# Substitutions in a nanobody against a cupin type-1 domain-containing protein

The target is a cupin type-1 domain-containing protein, or possibly one domain of it, and the binder is a nanobody (VHH).

Target sequence: MTVKHAAQVPEEPVSAGRGTTRQVLIGPDEAPNFAMRRFIMQPGGGMPAHTNTVEHEQYVLRGRARIGIGDRVVEVQRDDVVYIPAGTPHWYEVMGDEPFEFICVVPNRPDRVELVDRPAT

Starting binder sequence: EVQLVESGGGLVQPGGSLRLSCAASGFSISHSWMSWVRQAPGKGLEWIGRIDWDGSTYYNPSLKSLVTISRDNSKNTLYLQMNSLRAEDTATYYCAKLYVIENTGDYGIDSIDYWGQGTTVTVSS

A model of the two together, with the target as the first chain:
Amino acid sequence: MTVKHAAQVPEEPVSAGRGTTRQVLIGPDEAPNFAMRRFIMQPGGGMPAHTNTVEHEQYVLRGRARIGIGDRVVEVQRDDVVYIPAGTPHWYEVMGDEPFEFICVVPNRPDRVELVDRPAT
Amino acid sequence: EVQLVESGGGLVQPGGSLRLSCAASGFSISHSWMSWVRQAPGKGLEWIGRIDWDGSTYYNPSLKSLVTISRDNSKNTLYLQMNSLRAEDTATYYCAKLYVIENTGDYGIDSIDYWGQGTTVTVSS
């Protein structure tokens, strides 16, 4: 059983990102099936186009971003939810002057990351 | 197909310098985490350093003052500049394309996806 305040979880840089950190809120050492992470992307930041070997379920906490998922581009904001299938190219661009923050839940399997060219839109 | 071809090795005197090259094909080094590793005769692999997709570099602390990693994205080529070479730097030098596992803190030898045949550097008086 784990109860903790998210502010006490360290932020670590995301190697595939710019101005992007994450917190592993509930990690594989605490829970067997899923990891819960919080991503924080600063204004002017984001992530280049990439793929992951696991699926992602995301809940936007604050801010706005333009995101690409496959060949679609959408704008998201607080309380939007996002599903990213495994292997699907995706990217993030923070909009405005507020940080873009979301919860990201993934299965506890190895998540291989590959950078790719941004798909044509 | 992914290929990495190292070159620029050879015989060098102690205190000398060498620049090794690694020609990459089948992928873009500008989208990759690339590394240099070496293996001295009869020894295990030793991590030298890496260059991330955004150009940031990280080095083995024991080698940091002796080496510089750089790249030329337009030539898809990775470089290792080595200075003040010592006999203990005699090794086969490999460039490597790394894979990244999210939530790991280690982008070293354990994450090599592809590597080349190597180029041999001999430091001898």

Numbering is sequential along each chain and follows no antibody scheme. The site includes the target's S15–R18 loop, strand residues such as R22 and R37, and the R109–D117 segment, where nonpolar V113, L115 and V116 lie among charged residues.

All structures and changes in binding described here come from computation, not measurement. Each design is built on, and compared with, the best so far, called the incumbent.

## 1. W33->N

The substitution W33->N replaces a CDR1 tryptophan that rests against target S15, A16 and L115. The predicted affinity falls far below that of the starting design, which remains the incumbent. No reliable bound arrangement emerges; a small polar amide probably cannot cover the surface that the indole does.

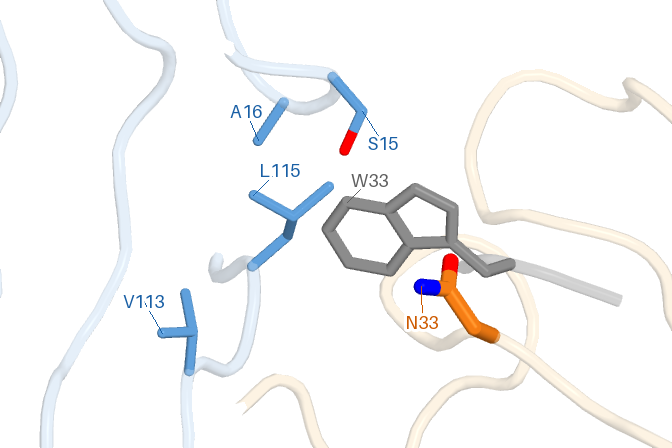
W33->N near target S15, A16, V113 and L115, with the old side chain gray, the new one orange and target residues blue. Dashes in these pictures mark polar contacts in a single prediction; the text goes by what most predictions agree on, which may be fewer bonds.

## 2. H31->L

H31->L changes a CDR1 histidine that contacts target L115, V116 and D117. The variant is predicted to bind more favorably than the incumbent and takes its place. Leucine keeps the contacts with L115 and V116 but leaves D117, suggesting that an aliphatic side chain better matches this nonpolar patch.

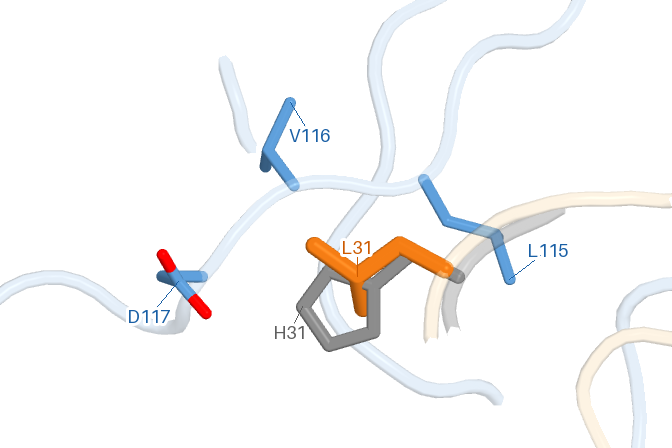
H31->L beside target L115, V116 and D117.

## 3. W33->L, V100->L, Y107->Q

This design combines W33->L, over target S15, A16 and L115, with V100->L and Y107->Q in CDR3. Binder V100 shares a backbone hydrogen bond with target V113, and Y107 hydrogen-bonds to target S15. The nanobody ends up with far worse predicted binding. The complex cannot be modelled with confidence; loss of the indole is a plausible cause, but no substitution is isolated.

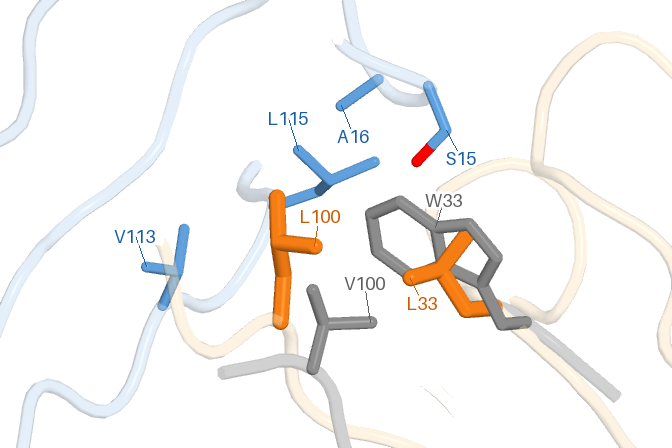
V100->L and W33->L with target S15, A16, V113 and L115.

## 4. L31->F, K97->H, I101->R

L31->F alters the contact with target L115 and V116, while K97->H and I101->R alter CDR3. Binder K97 forms a salt bridge with target E114 near R112, and I101 lies against target D111 and R112. The computed strength of binding shrinks sharply. The binder's placement is uncertain, so contacts cannot show which substitution is responsible.

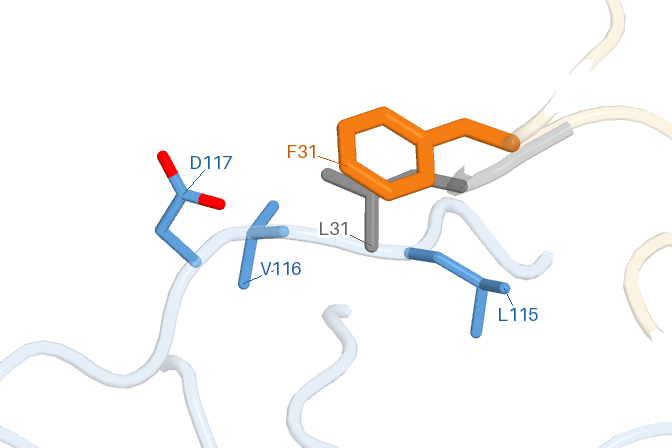
L31->F with target L115, V116 and D117.

## 5. W53->Y

W53->Y replaces a CDR2 tryptophan that hydrogen-bonds to the backbone of target S15 and contacts A16, G17, P48 and L115. The predicted affinity trails the incumbent's by a wide margin. No dependable complex results. Although aromatic, tyrosine probably cannot reproduce both the indole's breadth and its hydrogen-bond geometry.

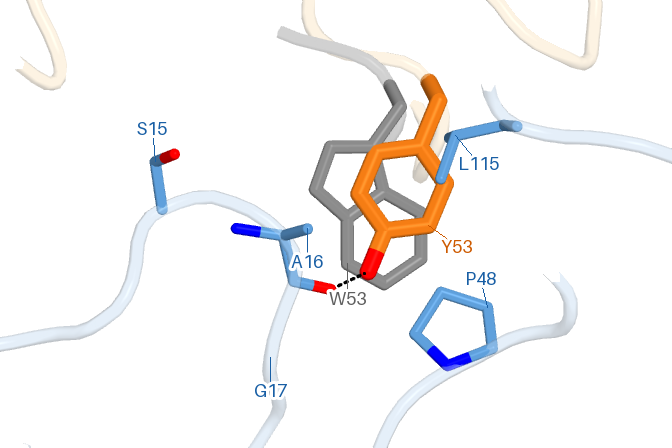
W53->Y among target S15, A16, G17, P48 and L115.

## 6. S28->K, S30->R, I101->D

S28->K and S30->R replace CDR1 serines that lack lasting target contacts, and I101->D replaces the isoleucine against target D111 and R112. In simulations of the complex, this variant is predicted to bind more favorably, and it becomes the incumbent.

Binder K28 and R30 both form salt bridges with target D117, while D101 contacts target D111 and hydrogen-bonds to its backbone. Elsewhere, binder V100 settles against target V113, and N103 gains a hydrogen bond to the backbone of target R109. Charge pairing and a better-seated CDR3 may both contribute, but their effects are not separated.

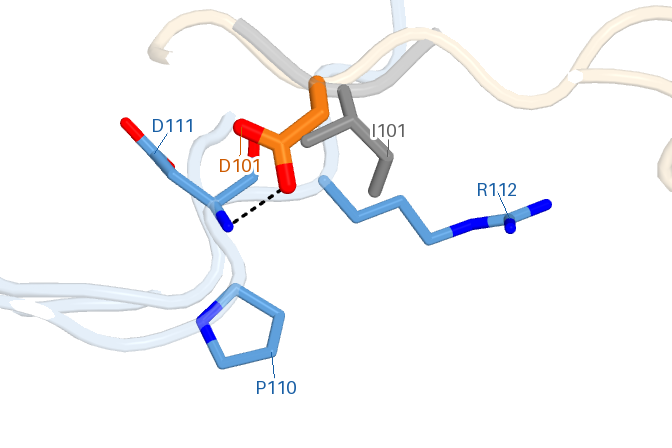
I101->D beside target P110, D111 and R112.

## 7. D101->N

D101->N neutralizes the aspartate bonded to the backbone of target D111. The nanobody is predicted to bind worse. Asparagine loses the hydrogen bond and only grazes D111, suggesting that a carboxylate is the better acceptor here, even beside an acidic target residue.

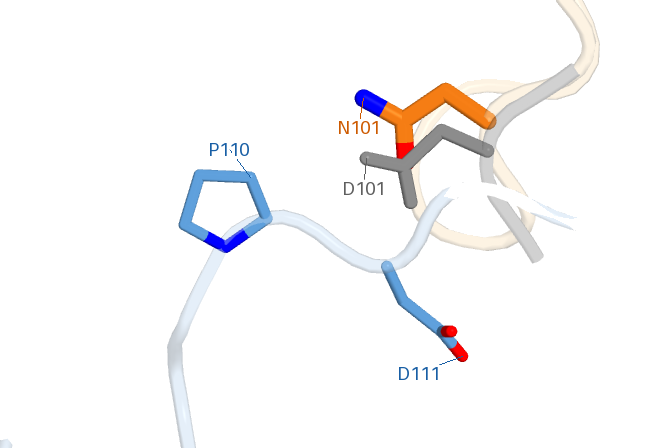
D101->N beside target P110 and D111.

## 8. E102->R, N103->R, Y107->G

E102->R, N103->R and Y107->G all fall in CDR3. Binder E102 hydrogen-bonds to target N52 and H56 and, through its backbone, to R22 and D111. Binder N103 bonds to the backbone of target R109, and Y107 touches target S15. The modelled strength of binding declines.

R102 keeps the backbone bonds but exchanges N52 and H56 for target H50. R103 meets R109 without the hydrogen bond, and G107 makes no sustained contact. Added positive charge near target arginines may be unfavorable, though the cost cannot be assigned to one substitution.

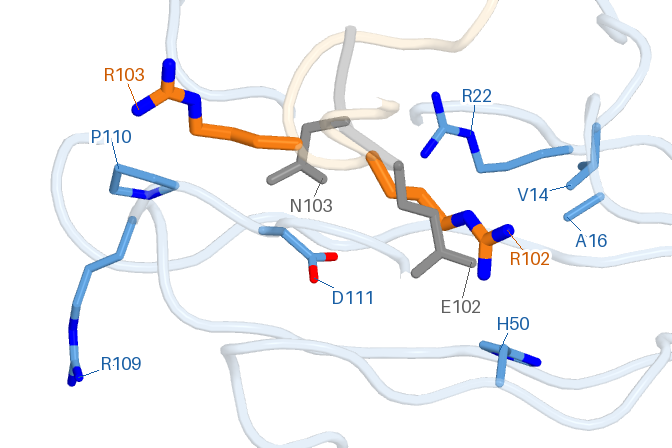
E102->R and N103->R with target residues including R22, H50, R109 and D111.

## 9. W33->Q, Y99->M, E102->N

W33->Q removes the indole from target S15, A16 and L115. In CDR3, Y99->M replaces a ring lying against target R112, and E102->N shortens the side chain that reaches target N52 and H56. The expected affinity is far below the incumbent's. No trustworthy complex is obtained. Losing W33 could suffice, as in design 1, but the other substitutions may contribute.

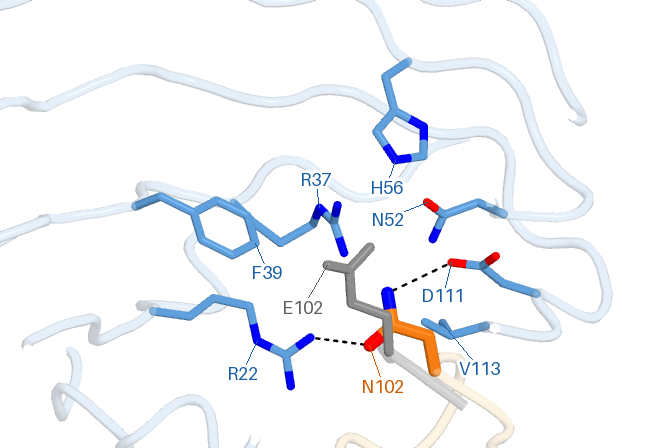
E102->N with target residues including R22, R37, N52 and H56.

## 10. W33->S

W33->S alone replaces the tryptophan that, in the incumbent, hydrogen-bonds to target S15 and covers S15, A16 and L115. As modelled, the variant binds far less favorably. Its position on the target is unresolved. Serine can also form hydrogen bonds, so the missing property is probably the large ring surface.

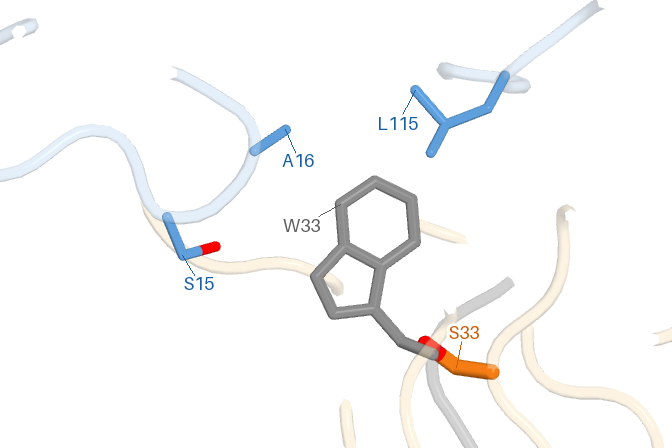
W33->S near target S15, A16 and L115.

## 11. D101->K

D101->K reverses the charge of the residue bonded to the backbone of target D111. Predicted binding ends up worse. Lysine merely brushes target S15, D111 and V113, and binder V100 loses its packing against V113. Binder E102 gains a salt bridge with target R22 but loses its backbone bond to R22 and its hydrogen bond to N52. Removing the short acceptor appears to unsettle the neighboring loop.

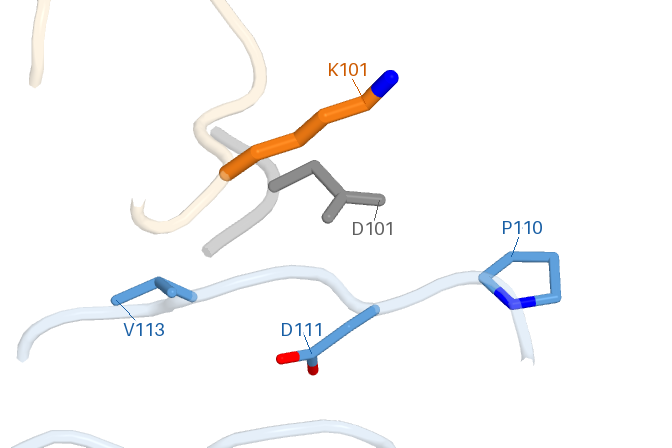
D101->K near target P110, D111 and V113.

## 12. E102->W

E102->W puts an indole in place of the glutamate that bonds to target R22, N52, H56 and D111. The computed strength of binding drops steeply. Tryptophan contacts target V14, A16, M47, H50 and V113, but of those hydrogen bonds keeps only the one to R22. Binder D101 also loses its bond to D111, while W33 and W53 lose packing against target S15 and R18, respectively. The bulky ring probably displaces the surrounding interface.

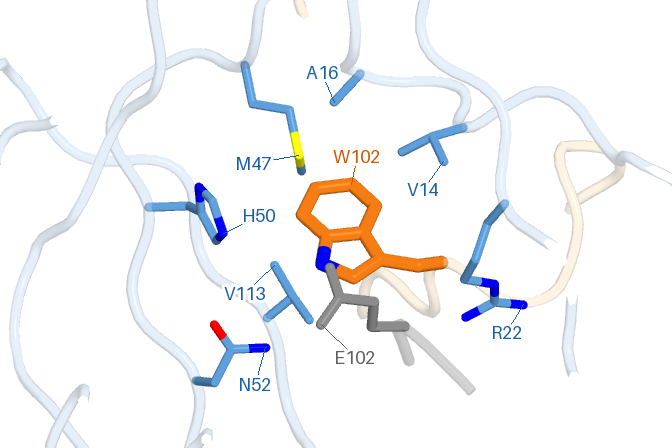
E102->W among target residues including V14, A16, M47, H50 and V113.

## 13. V100->G

V100->G removes the side chain of a valine that both leans on target V113 and pairs with its backbone. The predicted affinity trails that of the incumbent. The backbone hydrogen bond survives, so the cost likely comes from lost nonpolar contact and perhaps greater loop flexibility.

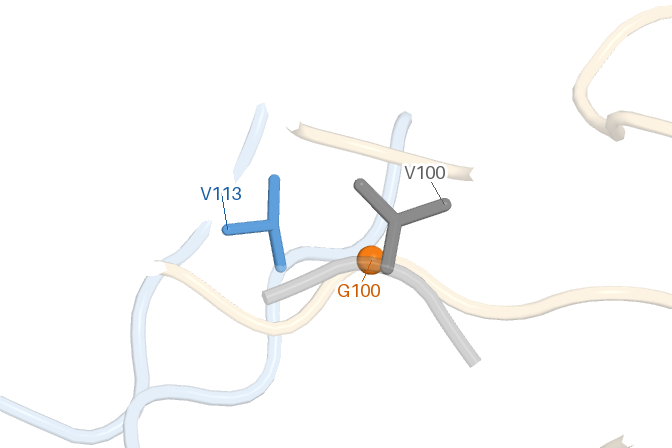
V100->G opposite target V113.

## 14. E102->M

E102->M exchanges the glutamate bonded to target N52 and H56 for a flexible nonpolar residue. In the modelled complex, the variant binds about as favorably as the incumbent, which is retained. Methionine preserves the backbone bonds to target R22 and D111 and contacts V14, F39, D111 and V113. Nonpolar packing seems to offset the lost side-chain hydrogen bonds, implying that a negative charge is not essential.

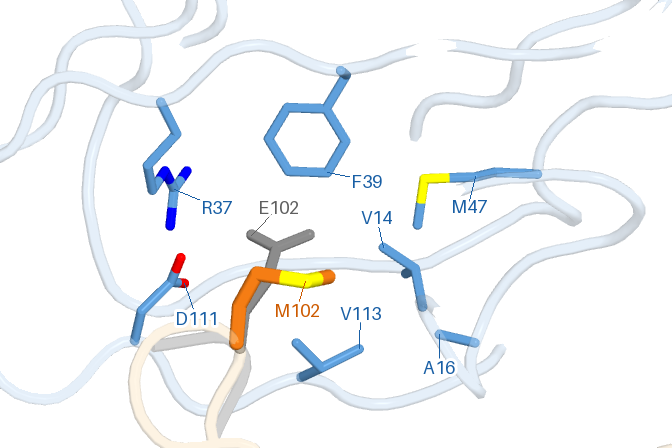
E102->M among target residues including V14, F39, D111 and V113.

## 15. Y107->L

Y107->L replaces the CDR3 tyrosine resting against target S15. The nanobody ends up with better predicted binding, and the substitution is carried forward. Leucine makes only marginal contact with S15, so the contacts do not explain the gain.

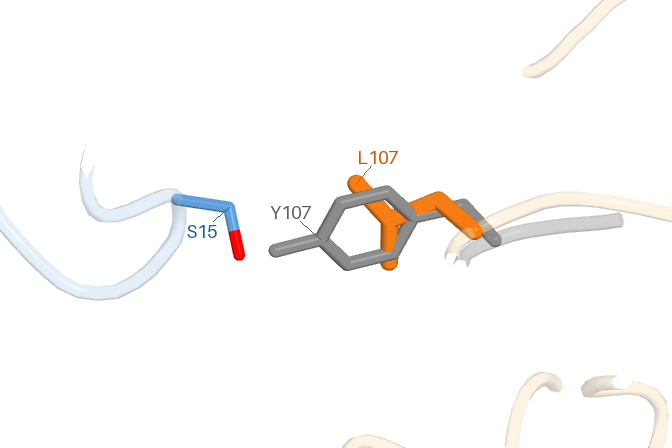
Y107->L near target S15.

## 16. D101->N

D101->N, now in the presence of binder L107, again replaces the aspartate bonded to the backbone of target D111. The modelled strength of binding diminishes. Asparagine scarcely reaches D111, and although binder N103 gains a bond to that backbone, E102 loses a salt bridge it makes with target R37 in the incumbent. As in design 7, the carboxylate appears to help position CDR3.

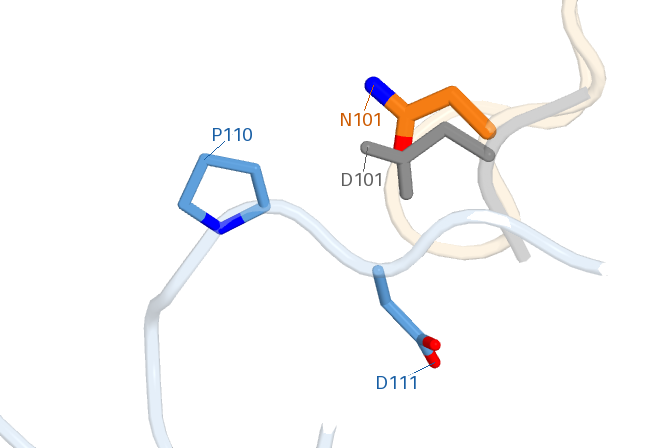
D101->N with target P110 and D111.

## 17. L31->F

L31->F, this time alone, replaces the leucine against target L115 and V116. The predicted affinity is lower than the incumbent's. Phenylalanine keeps those contacts and also reaches target D117, as the original histidine does. A ring may fit less well here, or crowd that charged residue.

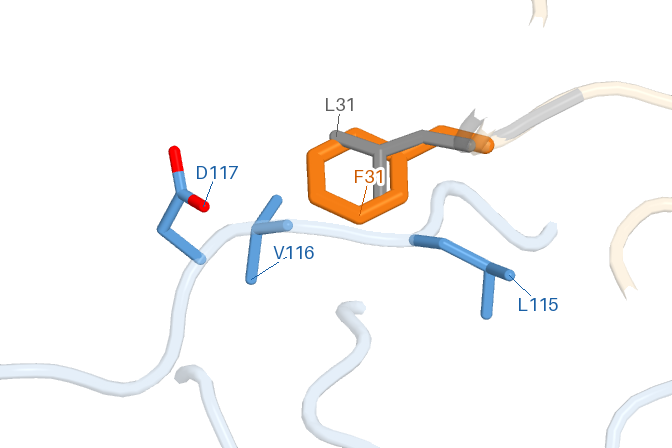
L31->F beside target L115, V116 and D117.

## The final design and the target's preferences

Design 15 ranks highest in the series, with predicted binding far better than that of the starting design and a confidently modelled interface. It carries S28->K, S30->R, H31->L, I101->D and Y107->L.

Final binder sequence: EVQLVESGGGLVQPGGSLRLSCAASGFKIRLSWMSWVRQAPGKGLEWIGRIDWDGSTYYNPSLKSLVTISRDNSKNTLYLQMNSLRAEDTATYYCAKLYVDENTGDLGIDSIDYWGQGTTVTVSS

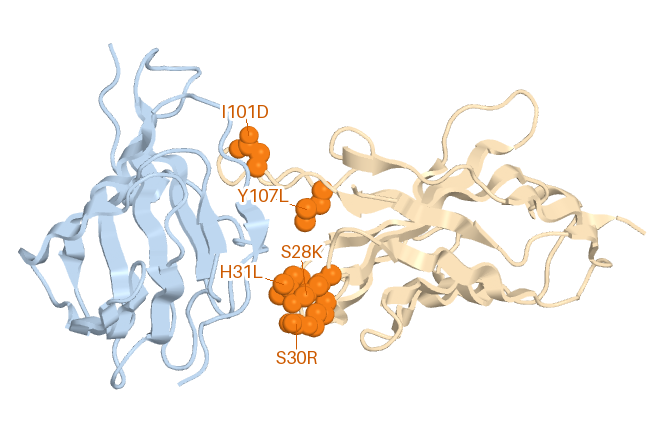
The whole final complex, with the target pale blue, the binder pale orange and side chains that differ from the start as orange spheres.

The predictions favor tryptophans at binder positions 33 and 53, spanning the target's S15 loop and L115. In CDR1 they prefer leucine at 31, against target L115 and V116. Basic residues at 28 and 30 pair with target D117, although their benefit is seen only together with I101->D.

In CDR3, the predictions favor backbone pairing with target D111 and V113, supported by valine at binder position 100 and aspartate at 101. Position 102 accepts a long, flexible glutamate or methionine, and leucine outranks tyrosine at 107 for unclear reasons. The models argue against smaller replacements for either tryptophan, rings at 31, glycine at 100, asparagine or lysine at 101, and a bulky indole at 102.